# Editing a nanobody against albonoursin synthase

Albonoursin synthase is a bacterial enzyme, and the sequence used here may represent one domain of it. The binder was a nanobody of 117 residues.

Target sequence: MKFIELAEKRCSIRSFKPDPVPDVLLNEVLTAGSLAPTAKNLQPFQFIVVRAESGLDALSAAYPAPFLREAPVVIVVCVEAEKGWVRKRHDNKNYAEVDAAIAADHMTLAAADLGLGTCWIGAFDPGAVSEAMGLPDGVEPITMLPLGYPNMAGLAKIRKPLEDLVRYEHW

Starting nanobody: QVQLQESGGGLVQAGGSLRLSCAASGSVSSIDLTGWYRQAPGKQRELVAVIEGEETSYADSVKGRFTISRDNAKNTVYLQMDSLRPEDTAVYYCNAWIEPPKFSWYWGQGTQVTVSS

Predicted complex (target, then binder):
Amino acid sequence: MKFIELAEKRCSIRSFKPDPVPDVLLNEVLTAGSLAPTAKNLQPFQFIVVRAESGLDALSAAYPAPFLREAPVVIVVCVEAEKGWVRKRHDNKNYAEVDAAIAADHMTLAAADLGLGTCWIGAFDPGAVSEAMGLPDGVEPITMLPLGYPNMAGLAKIRKPLEDLVRYEHW
Amino acid sequence: QVQLQESGGGLVQAGGSLRLSCAASGSVSSIDLTGWYRQAPGKQRELVAVIEGEETSYADSVKGRFTISRDNAKNTVYLQMDSLRPEDTAVYYCNAWIEPPKFSWYWGQGTQVTVSS
Repeated sequence: MKFIELAEKRCSIRSFKPDPVPDVLLNEVLTAGSLAPTAKNLQPFQFIVVRAESGLDALSAAYPAPFLREAPVVIVVCVEAEKGWVRKRHDNKNYAEVDAAIAADHMTLAAADLGLGTCWIGAFDPGAVSEAMGLPDGVEPITMLPLGYPNMAGLAKIRKPLEDLVRYEHW
Repeated sequence: QVQLQESGGGLVQAGGSLRLSCAASGSVSSIDLTGWYRQAPGKQRELVAVIEGEETSYADSVKGRFTISRDNAKNTVYLQMDSLRPEDTAVYYCNAWIEPPKFSWYWGQGTQVTVSS
């Protein structure tokens, strides 16, 4: 599959089959995330793989979207901000969240390539998810990715025209 | 306080039609992702239709027979159910992500749809 076709295919899936995700496929998804580029190769992220019922129930209580509990696996992508690269010589921007977002998106693309589905969830209460996962101080969840076989076709993508997103030479 | 209320259920003959409504009330600024679920006795709740913005998707079992739509002026989502079959008999629930005043997923109380042979 050409990468553009994969990018078009990957979409948010909000209905999952209960079928388990085979370990080999889960490992391929996680590996894709681990291969993301990061500032200074610092890799300031951690992936929490949740597949036990108690963990899935805890996440569902923290973010009660019906499709979250349907997925047989949820990957919680966390960032360790203190381990991120900081642009100290200029504006002190910390790139850890940028790095973790790239890793998470690599996982969504890999899942789609394997015939799995994901949904990028950002609208959760970070405190509730941190409590549910027992996250230590300094570790923050940036997204939850339910992972499973799609039960419904994804929604059609709507994107701005490319010319509205591209500028040449200057602002 | 934000509430979702389903209406429009009832008893109908096979092959007939019903239109369900899911109205949001209270201090609601917007309804975001909205889905219709159904639960038959002894069965798990299943998603049958979803709408986000103008995008829609349907379960295979209802595709071509059910149509989901939204009226933003009334904060109401509809499910038009045509060519009903006895296996469509269930309690139908709407579920929506609603922003102000509290960002969360809300469920309605459900409306019974019974399709007789």

The target site comprised loop residues Arg14, Ser15, Tyr63 to Ala65, Ala123 and Met152 to Arg159, plus helical Pro66 and Phe67. Numbering runs sequentially along each chain and follows no antibody scheme.

All structures and outcomes here were computed, with effects judged by comparing predicted interfaces, and nothing was measured. Each variant was made from, and compared with, the best design so far, called the working design. Edits always refer to the nanobody, whose starting form had no reliable placement on the target.

## Variant 1: V50S

Val50 in CDR2, which had no dependable contacts yet, became a small, polar serine. The variant ranked lower and was dropped. Its placement was also uncertain, so contacts could not explain the difference.

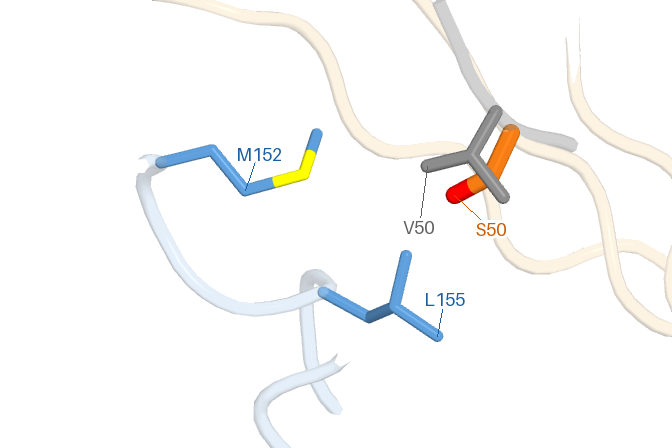
V50S is shown near Met152 and Leu155, with the old side chain in gray, the new one in orange and target residues in blue. Only one of the repeated predictions is pictured each time, with dashes for its possible hydrogen bonds; the text follows the consensus of the predictions, so the two can differ.

## Variant 2: T56H+S57R+N95K+W97Y

Thr56 and Ser57 in CDR2 changed along with Asn95 and Trp97 in CDR3, none having an established partner. The predicted effect was negative. The nanobody still lacked a convincing position, and no single edit could be blamed.

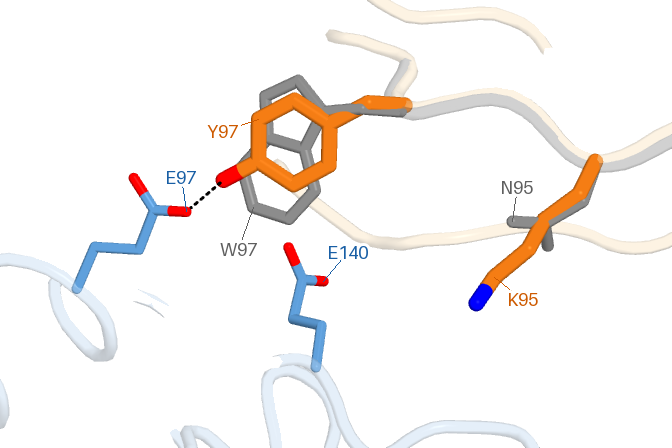
W97Y and N95K are shown with the target's Glu97 and Glu140, the old binder overlaid on the new placement.

## Variant 3: E55Q

Glu55 in CDR2, likewise without defined contacts, became glutamine, similar in shape but uncharged. This variant ranked far higher and became the working design.

The nanobody now had a credible placement. Gln55 lay against the target's Leu155, Ala156 and Ile158 and hydrogen-bonded to the Ala156 backbone. An amide can both donate and accept hydrogen bonds, and it probably suited this largely nonpolar stretch better than a charge.

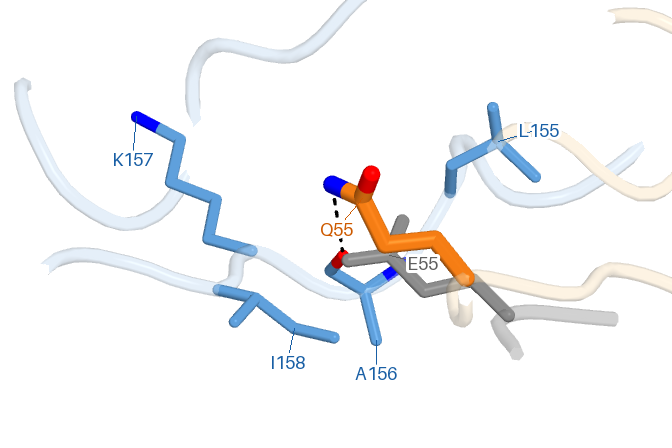
E55Q is shown beside the target's Leu155, Ala156, Lys157 and Ile158.

## Variant 4: V28I

Val28 in CDR1 made no lasting contact with the target and was enlarged to isoleucine. The ranking was essentially unchanged, and the edit was not kept. Ile28 also stayed clear of the interface.

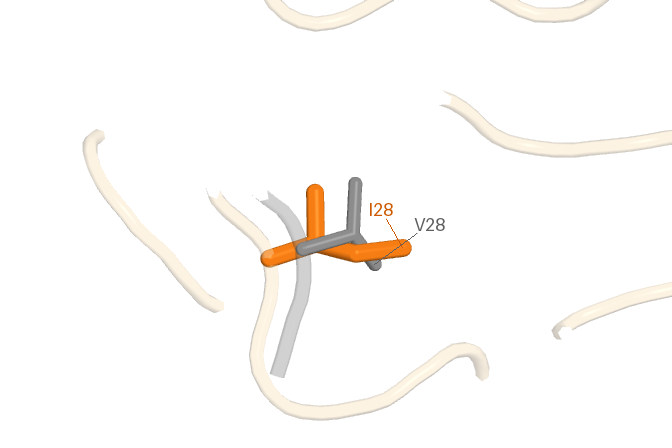
V28I is shown with no target residue close enough to draw.

## Variant 5: Q55I

Isoleucine replaced Gln55, which touched the target's Leu155, Ala156 and Ile158 and bonded to the Ala156 backbone. The predicted effect was strongly negative, so glutamine stayed. Ile55 reached the same residues but could not form the hydrogen bond, suggesting that nonpolar contact alone was insufficient here.

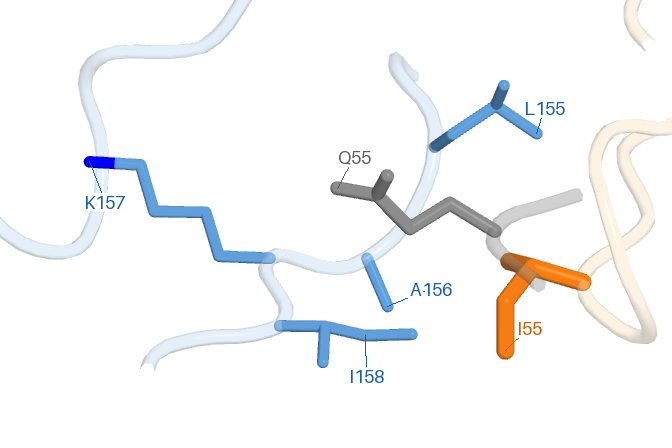
Q55I is shown with target residues Leu155 to Ile158.

## Variant 6: S57M

Ser57, which hydrogen-bonded to the target's Ala153 backbone and rested on Leu155, became methionine. The variant ranked far lower and could no longer be placed reliably. A long side chain may not have fitted where CDR2 approached the target loop so closely.

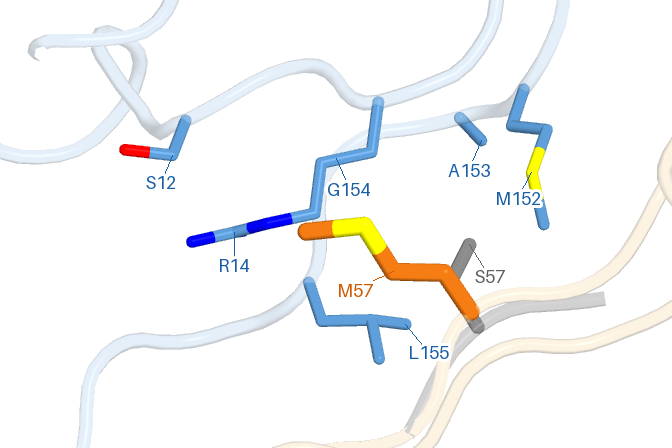
S57M is shown near the target's Arg14 and Met152 to Leu155.

## Variant 7: L33M+S57M+W105I

Leu33 in CDR1 touched the target's Arg14, and Ser57 met Ala153 and Leu155. Trp105 in CDR3 covered Tyr63, Pro64, Ala65 and Phe67, with a hydrogen bond to Tyr63. Replacing all three had a large negative predicted effect, and the placement became uncertain. Since S57M had done this alone, little could be learned about the other edits.

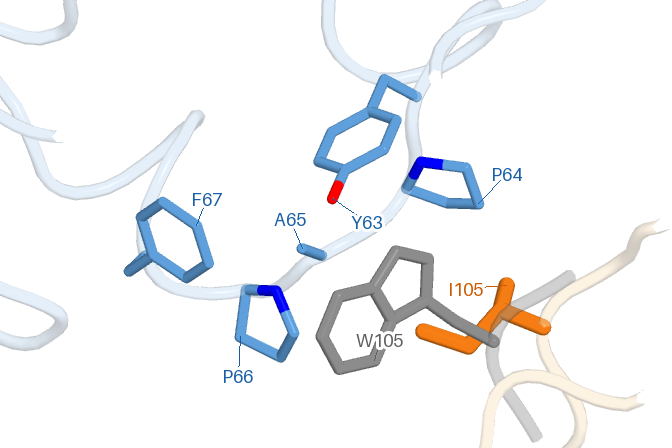
W105I is shown against target residues Tyr63 to Phe67.

## Variant 8: S57Q

Glutamine offered a longer polar replacement for Ser57, the neighbor of the target's Ala153 and Leu155. It ranked far below the working design, with no trustworthy arrangement of the complex. That polar glutamine fared like nonpolar methionine pointed to size as the likely problem.

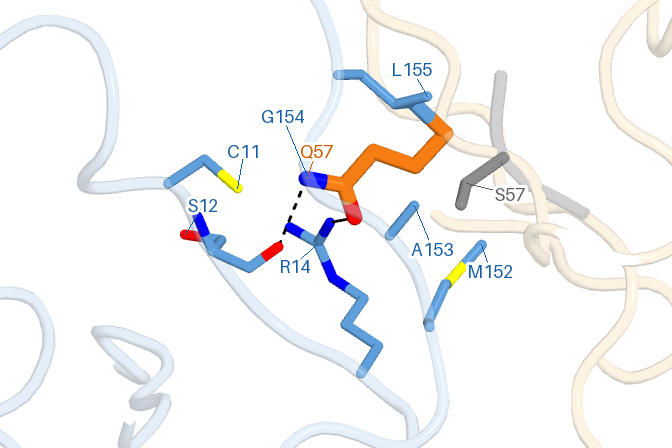
S57Q is shown with the target's Ser12, Arg14 and Met152 to Leu155.

## Variant 9: Q55F+S57L+A59Q

All three edits lay in CDR2. Gln55 contacted the target's Leu155, Ala156 and Ile158, Ser57 contacted Ala153 and Leu155, and Ala59 grazed Met152. The predicted effect was sharply negative, and the defined interface disappeared. Losing the amide at 55 or adding bulk at 57 could each have been responsible.

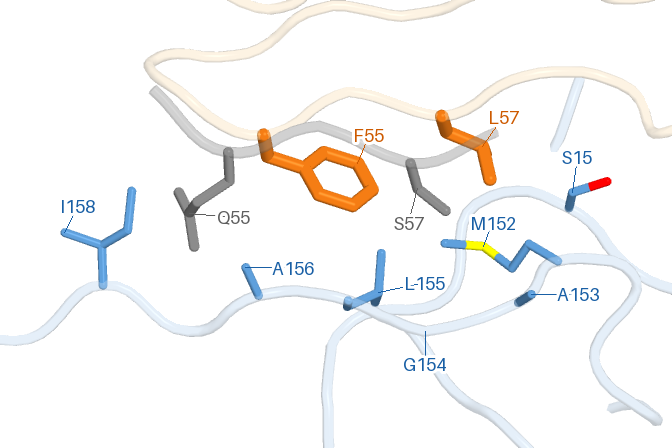
S57L and Q55F are shown along the target loop from Met152 to Ile158.

## Variant 10: L33E

Leu33, which leaned on the target's Arg14, became a negatively charged glutamate. The variant ranked higher and took over as the working design.

Glu33 kept that contact and added a salt bridge to Arg14, the likely source of the gain. Elsewhere, the nanobody's Val50 came against Leu155, and the Gln55 hydrogen bond moved from the backbone of Ala156 to that of Ile158.

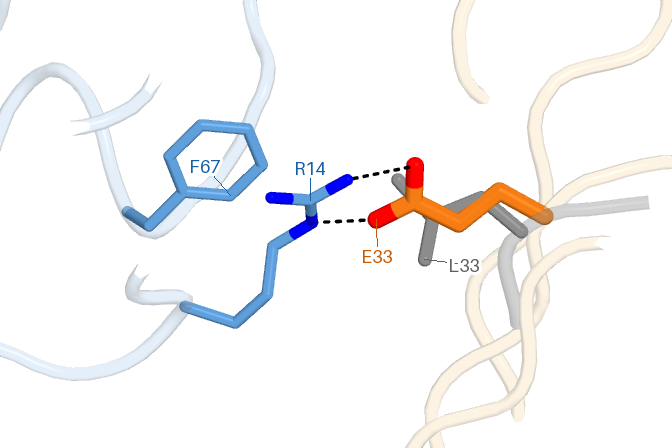
L33E is shown with the target's Arg14 and Phe67.

## Variant 11: T34V+S57A+S104G

Thr34 in CDR1 had no regular partner, Ser57 bonded to the target's Ala153 and touched Leu155, and Ser104 in CDR3 brushed Pro64. Together the edits had a positive predicted effect, and all were carried forward.

Ala57 still met Leu155 but lacked the hydrogen bond, while Val34 and Gly104 made no persistent contacts. The Val50 contact with Leu155 and the Gln55 contact with Ala156 also lapsed. These losses did not explain the gain, but the serine hydroxyl was evidently dispensable in this combination.

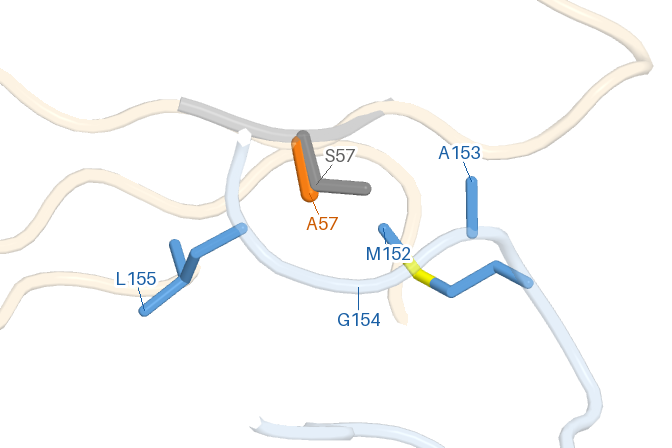
S57A is shown beside target residues Met152 to Leu155.

## Variant 12: P101D

Pro101 in CDR3, which did not engage the target, became aspartate. The predicted effect was negligible, and the working design stayed as it was. Asp101 found no partner either.

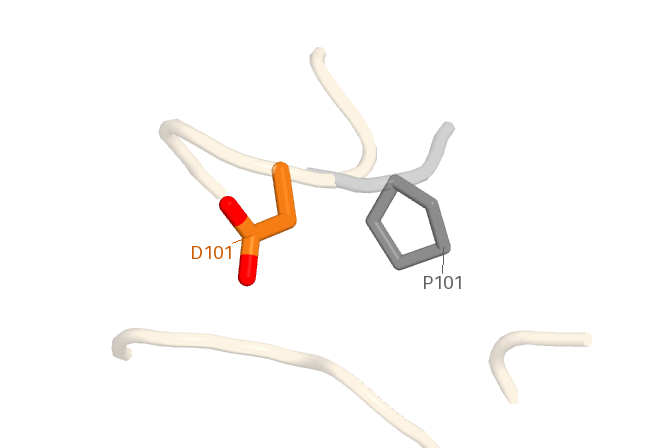
P101D is shown without target residues, as none lies near enough.

## Variant 13: T56I+N95P+W105V

Thr56 shared a backbone-to-backbone hydrogen bond with the target's Ala156, Asn95 touched Pro66, and Trp105 spanned Tyr63, Pro64, Ala65 and Phe67. The variant ranked far lower.

Ile56 preserved the backbone bond, but Pro95 lost Pro66 and Val105 reached only Pro64. The Gln55 bond shifted back to Ala156, and the nanobody's Trp97 traded Ala123 for Ala65. Removing the broad tryptophan ring plausibly hurt, although proline could also have distorted the base of CDR3.

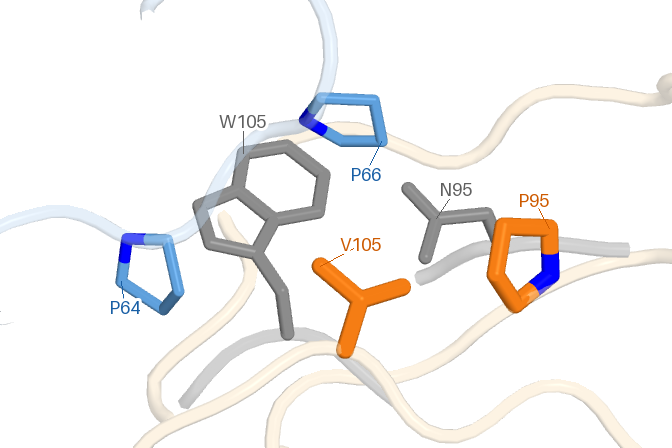
W105V and N95P are shown with the target's Pro64 and Pro66, the old binder superimposed on the new placement.

## Variant 14: T56F+A57M+Y58F+W105L

In CDR2, Thr56 bonded to the target's Ala156, Ala57 touched Leu155, and Tyr58 skimmed Met152 and Ala153. Trp105 covered the patch around Tyr63. Changing all four gave a strongly negative predicted effect.

Phe56 lost the backbone bond, Phe58 only grazed Leu155, and Leu105 retained just Pro64. Met57 did touch Leu155, and the nanobody's Phe103 gained Ala123, but its Gln55 let go of Ile158 and its Glu52 of Leu155. Both CDR2 and CDR3 seemed to have loosened, with no edit isolated as the cause.

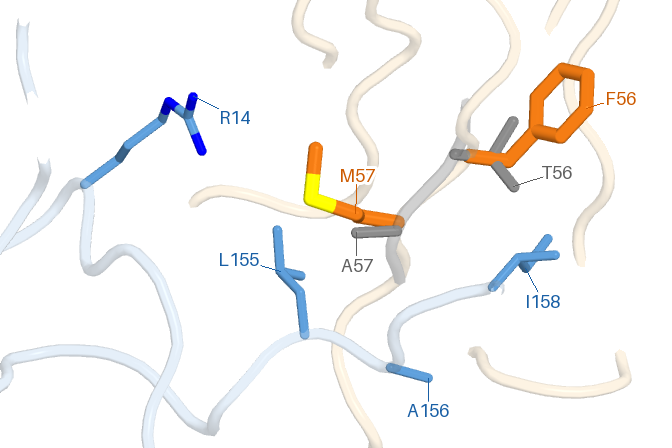
A57M and T56F are shown with the target's Arg14, Leu155, Ala156 and Ile158, the old binder laid over the new placement.

## Variant 15: A57N

Ala57, resting on the target's Leu155, became asparagine. This ranked far lower and left the nanobody's position unresolved. Even a modest enlargement appeared to be too much, in line with the methionine and glutamine results.

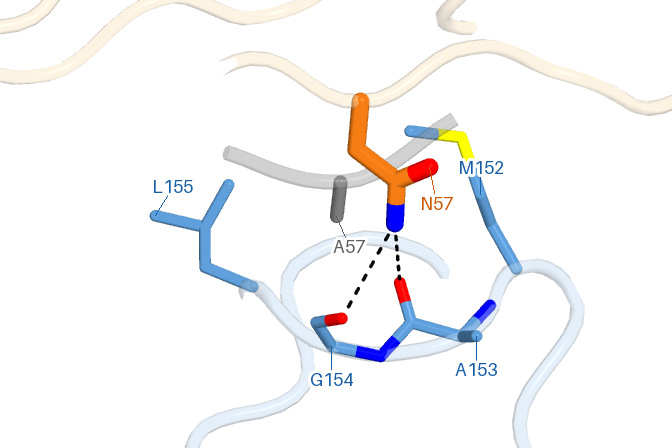
A57N is shown next to target residues Met152 to Leu155.

## Variant 16: W97L+P100S+P101D+K102R

Within CDR3, Trp97 lay against the target's Tyr63 and Ala123, while Pro100, Pro101 and Lys102 had no stable contacts. The combination ranked higher and became the working design.

Leu97 only brushed Tyr63 and Ala123, and the other new residues stayed off the target. However, the nanobody's Phe103 now met Ala123 and its Trp105 reached Pro66. A smaller residue at 97 or the removal of prolines may have let the loop settle differently. Only P101D had been tested alone, with no appreciable effect.

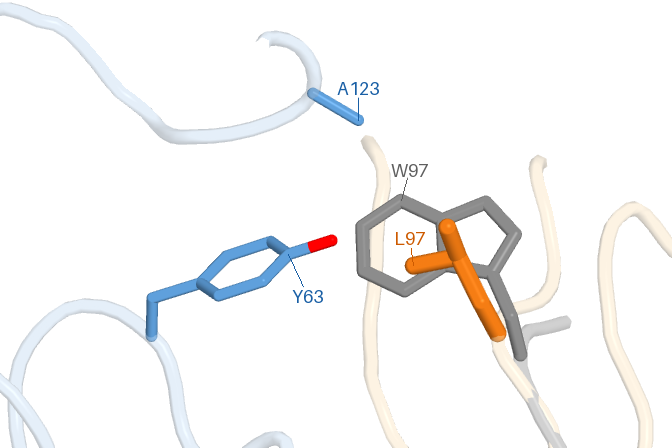
W97L is shown with the target's Tyr63 and Ala123.

## Variant 17: E33I+E54A+Y58D+F103P

Glu33 formed the salt bridge to the target's Arg14, and Phe103 sat on Ala123. Glu54 and Tyr58 were marginal, near Ile158 and Met152 respectively. The predicted effect was negative, and the edits were discarded.

Ile33 only grazed Arg14, Pro103 left Ala123, and Ala54 and Asp58 remained peripheral. Losing the salt bridge probably contributed, given the L33E result, though the lost aromatic contact may have mattered too.

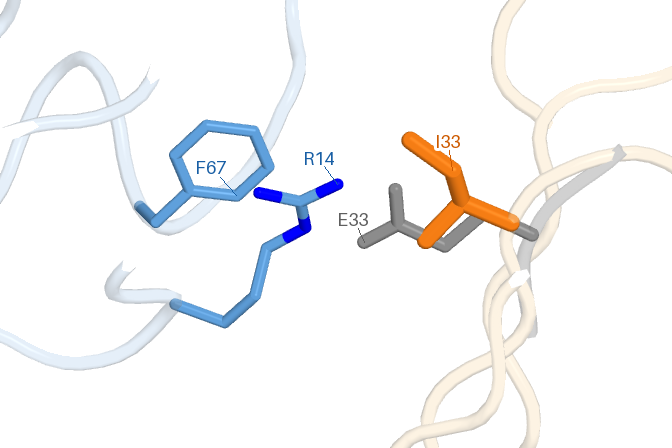
E33I is shown near the target's Arg14 and Phe67.

## Variant 18: E54Y

Glu54, in only light contact with the target's Ile158, became tyrosine. The variant ranked about level with the working design and was not adopted. Tyr54 was just as peripheral, although neighboring Gln55 regained contact with Ala156.

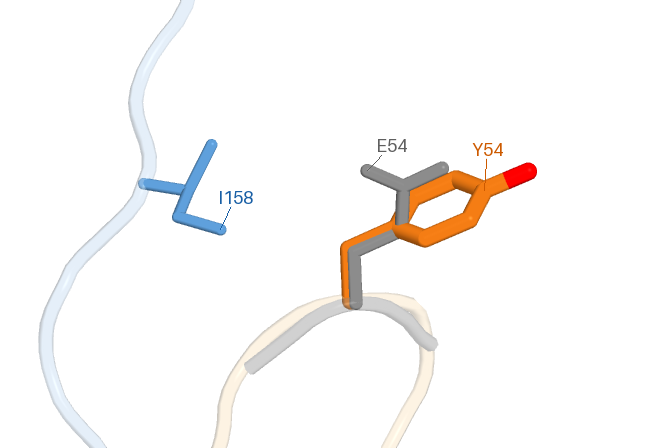
E54Y is shown beside the target's Ile158.

## The final design

Variant 16 was the best overall, ranking far higher than the start, with a confidently predicted interface. It carried L33E+T34V+E55Q+S57A+W97L+P100S+P101D+K102R+S104G.

Final nanobody: QVQLQESGGGLVQAGGSLRLSCAASGSVSSIDEVGWYRQAPGKQRELVAVIEGEQTAYADSVKGRFTISRDNAKNTVYLQMDSLRPEDTAVYYCNALIESDRFGWYWGQGTQVTVSS

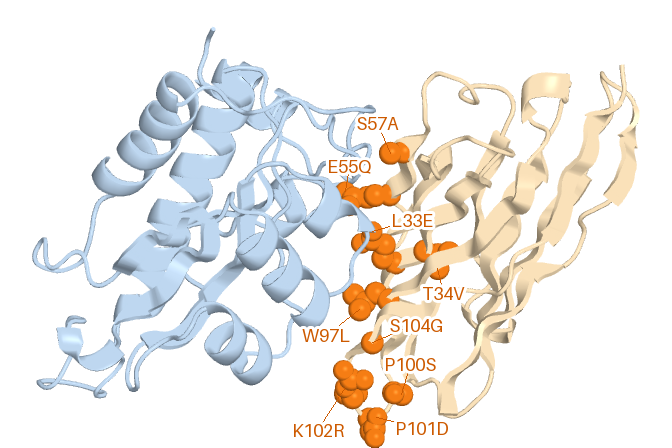
The final complex is shown with the target in pale blue, the binder in pale orange and side chains that differ from the start as orange spheres.

## What this target wants from a binder

Along the target's Leu155 to Arg159 loop, the predictions favored a neutral amide at binder position 55. In the final model, Gln55 touched Leu155 and Ile158 and hydrogen-bonded to both the Ile158 backbone and Arg159, while Thr56 paired backbones with Ala156. Position 57 was best kept as small as alanine or serine.

At the target's Arg14, the predictions favored an acidic partner. Binder Glu33 and Glu52 both formed salt bridges to it, with Leu47 and Val50 alongside, though Glu52 was never varied.

The target's Tyr63 to Phe67 patch appeared to suit a broad aromatic side chain. Binder Trp105 covered it and hydrogen-bonded to Tyr63, while Tyr37, Asn95 and Trp107 surrounded Pro66, and Phe103 met nearby Ala123. Support for Trp105 was indirect, since it was only replaced alongside other edits.

The predictions argued against glutamate or a purely nonpolar residue at 55, anything larger than serine at 57, and probably a smaller side chain at 105. Single edits at the outlying positions 28, 54 and 101 made little predicted difference.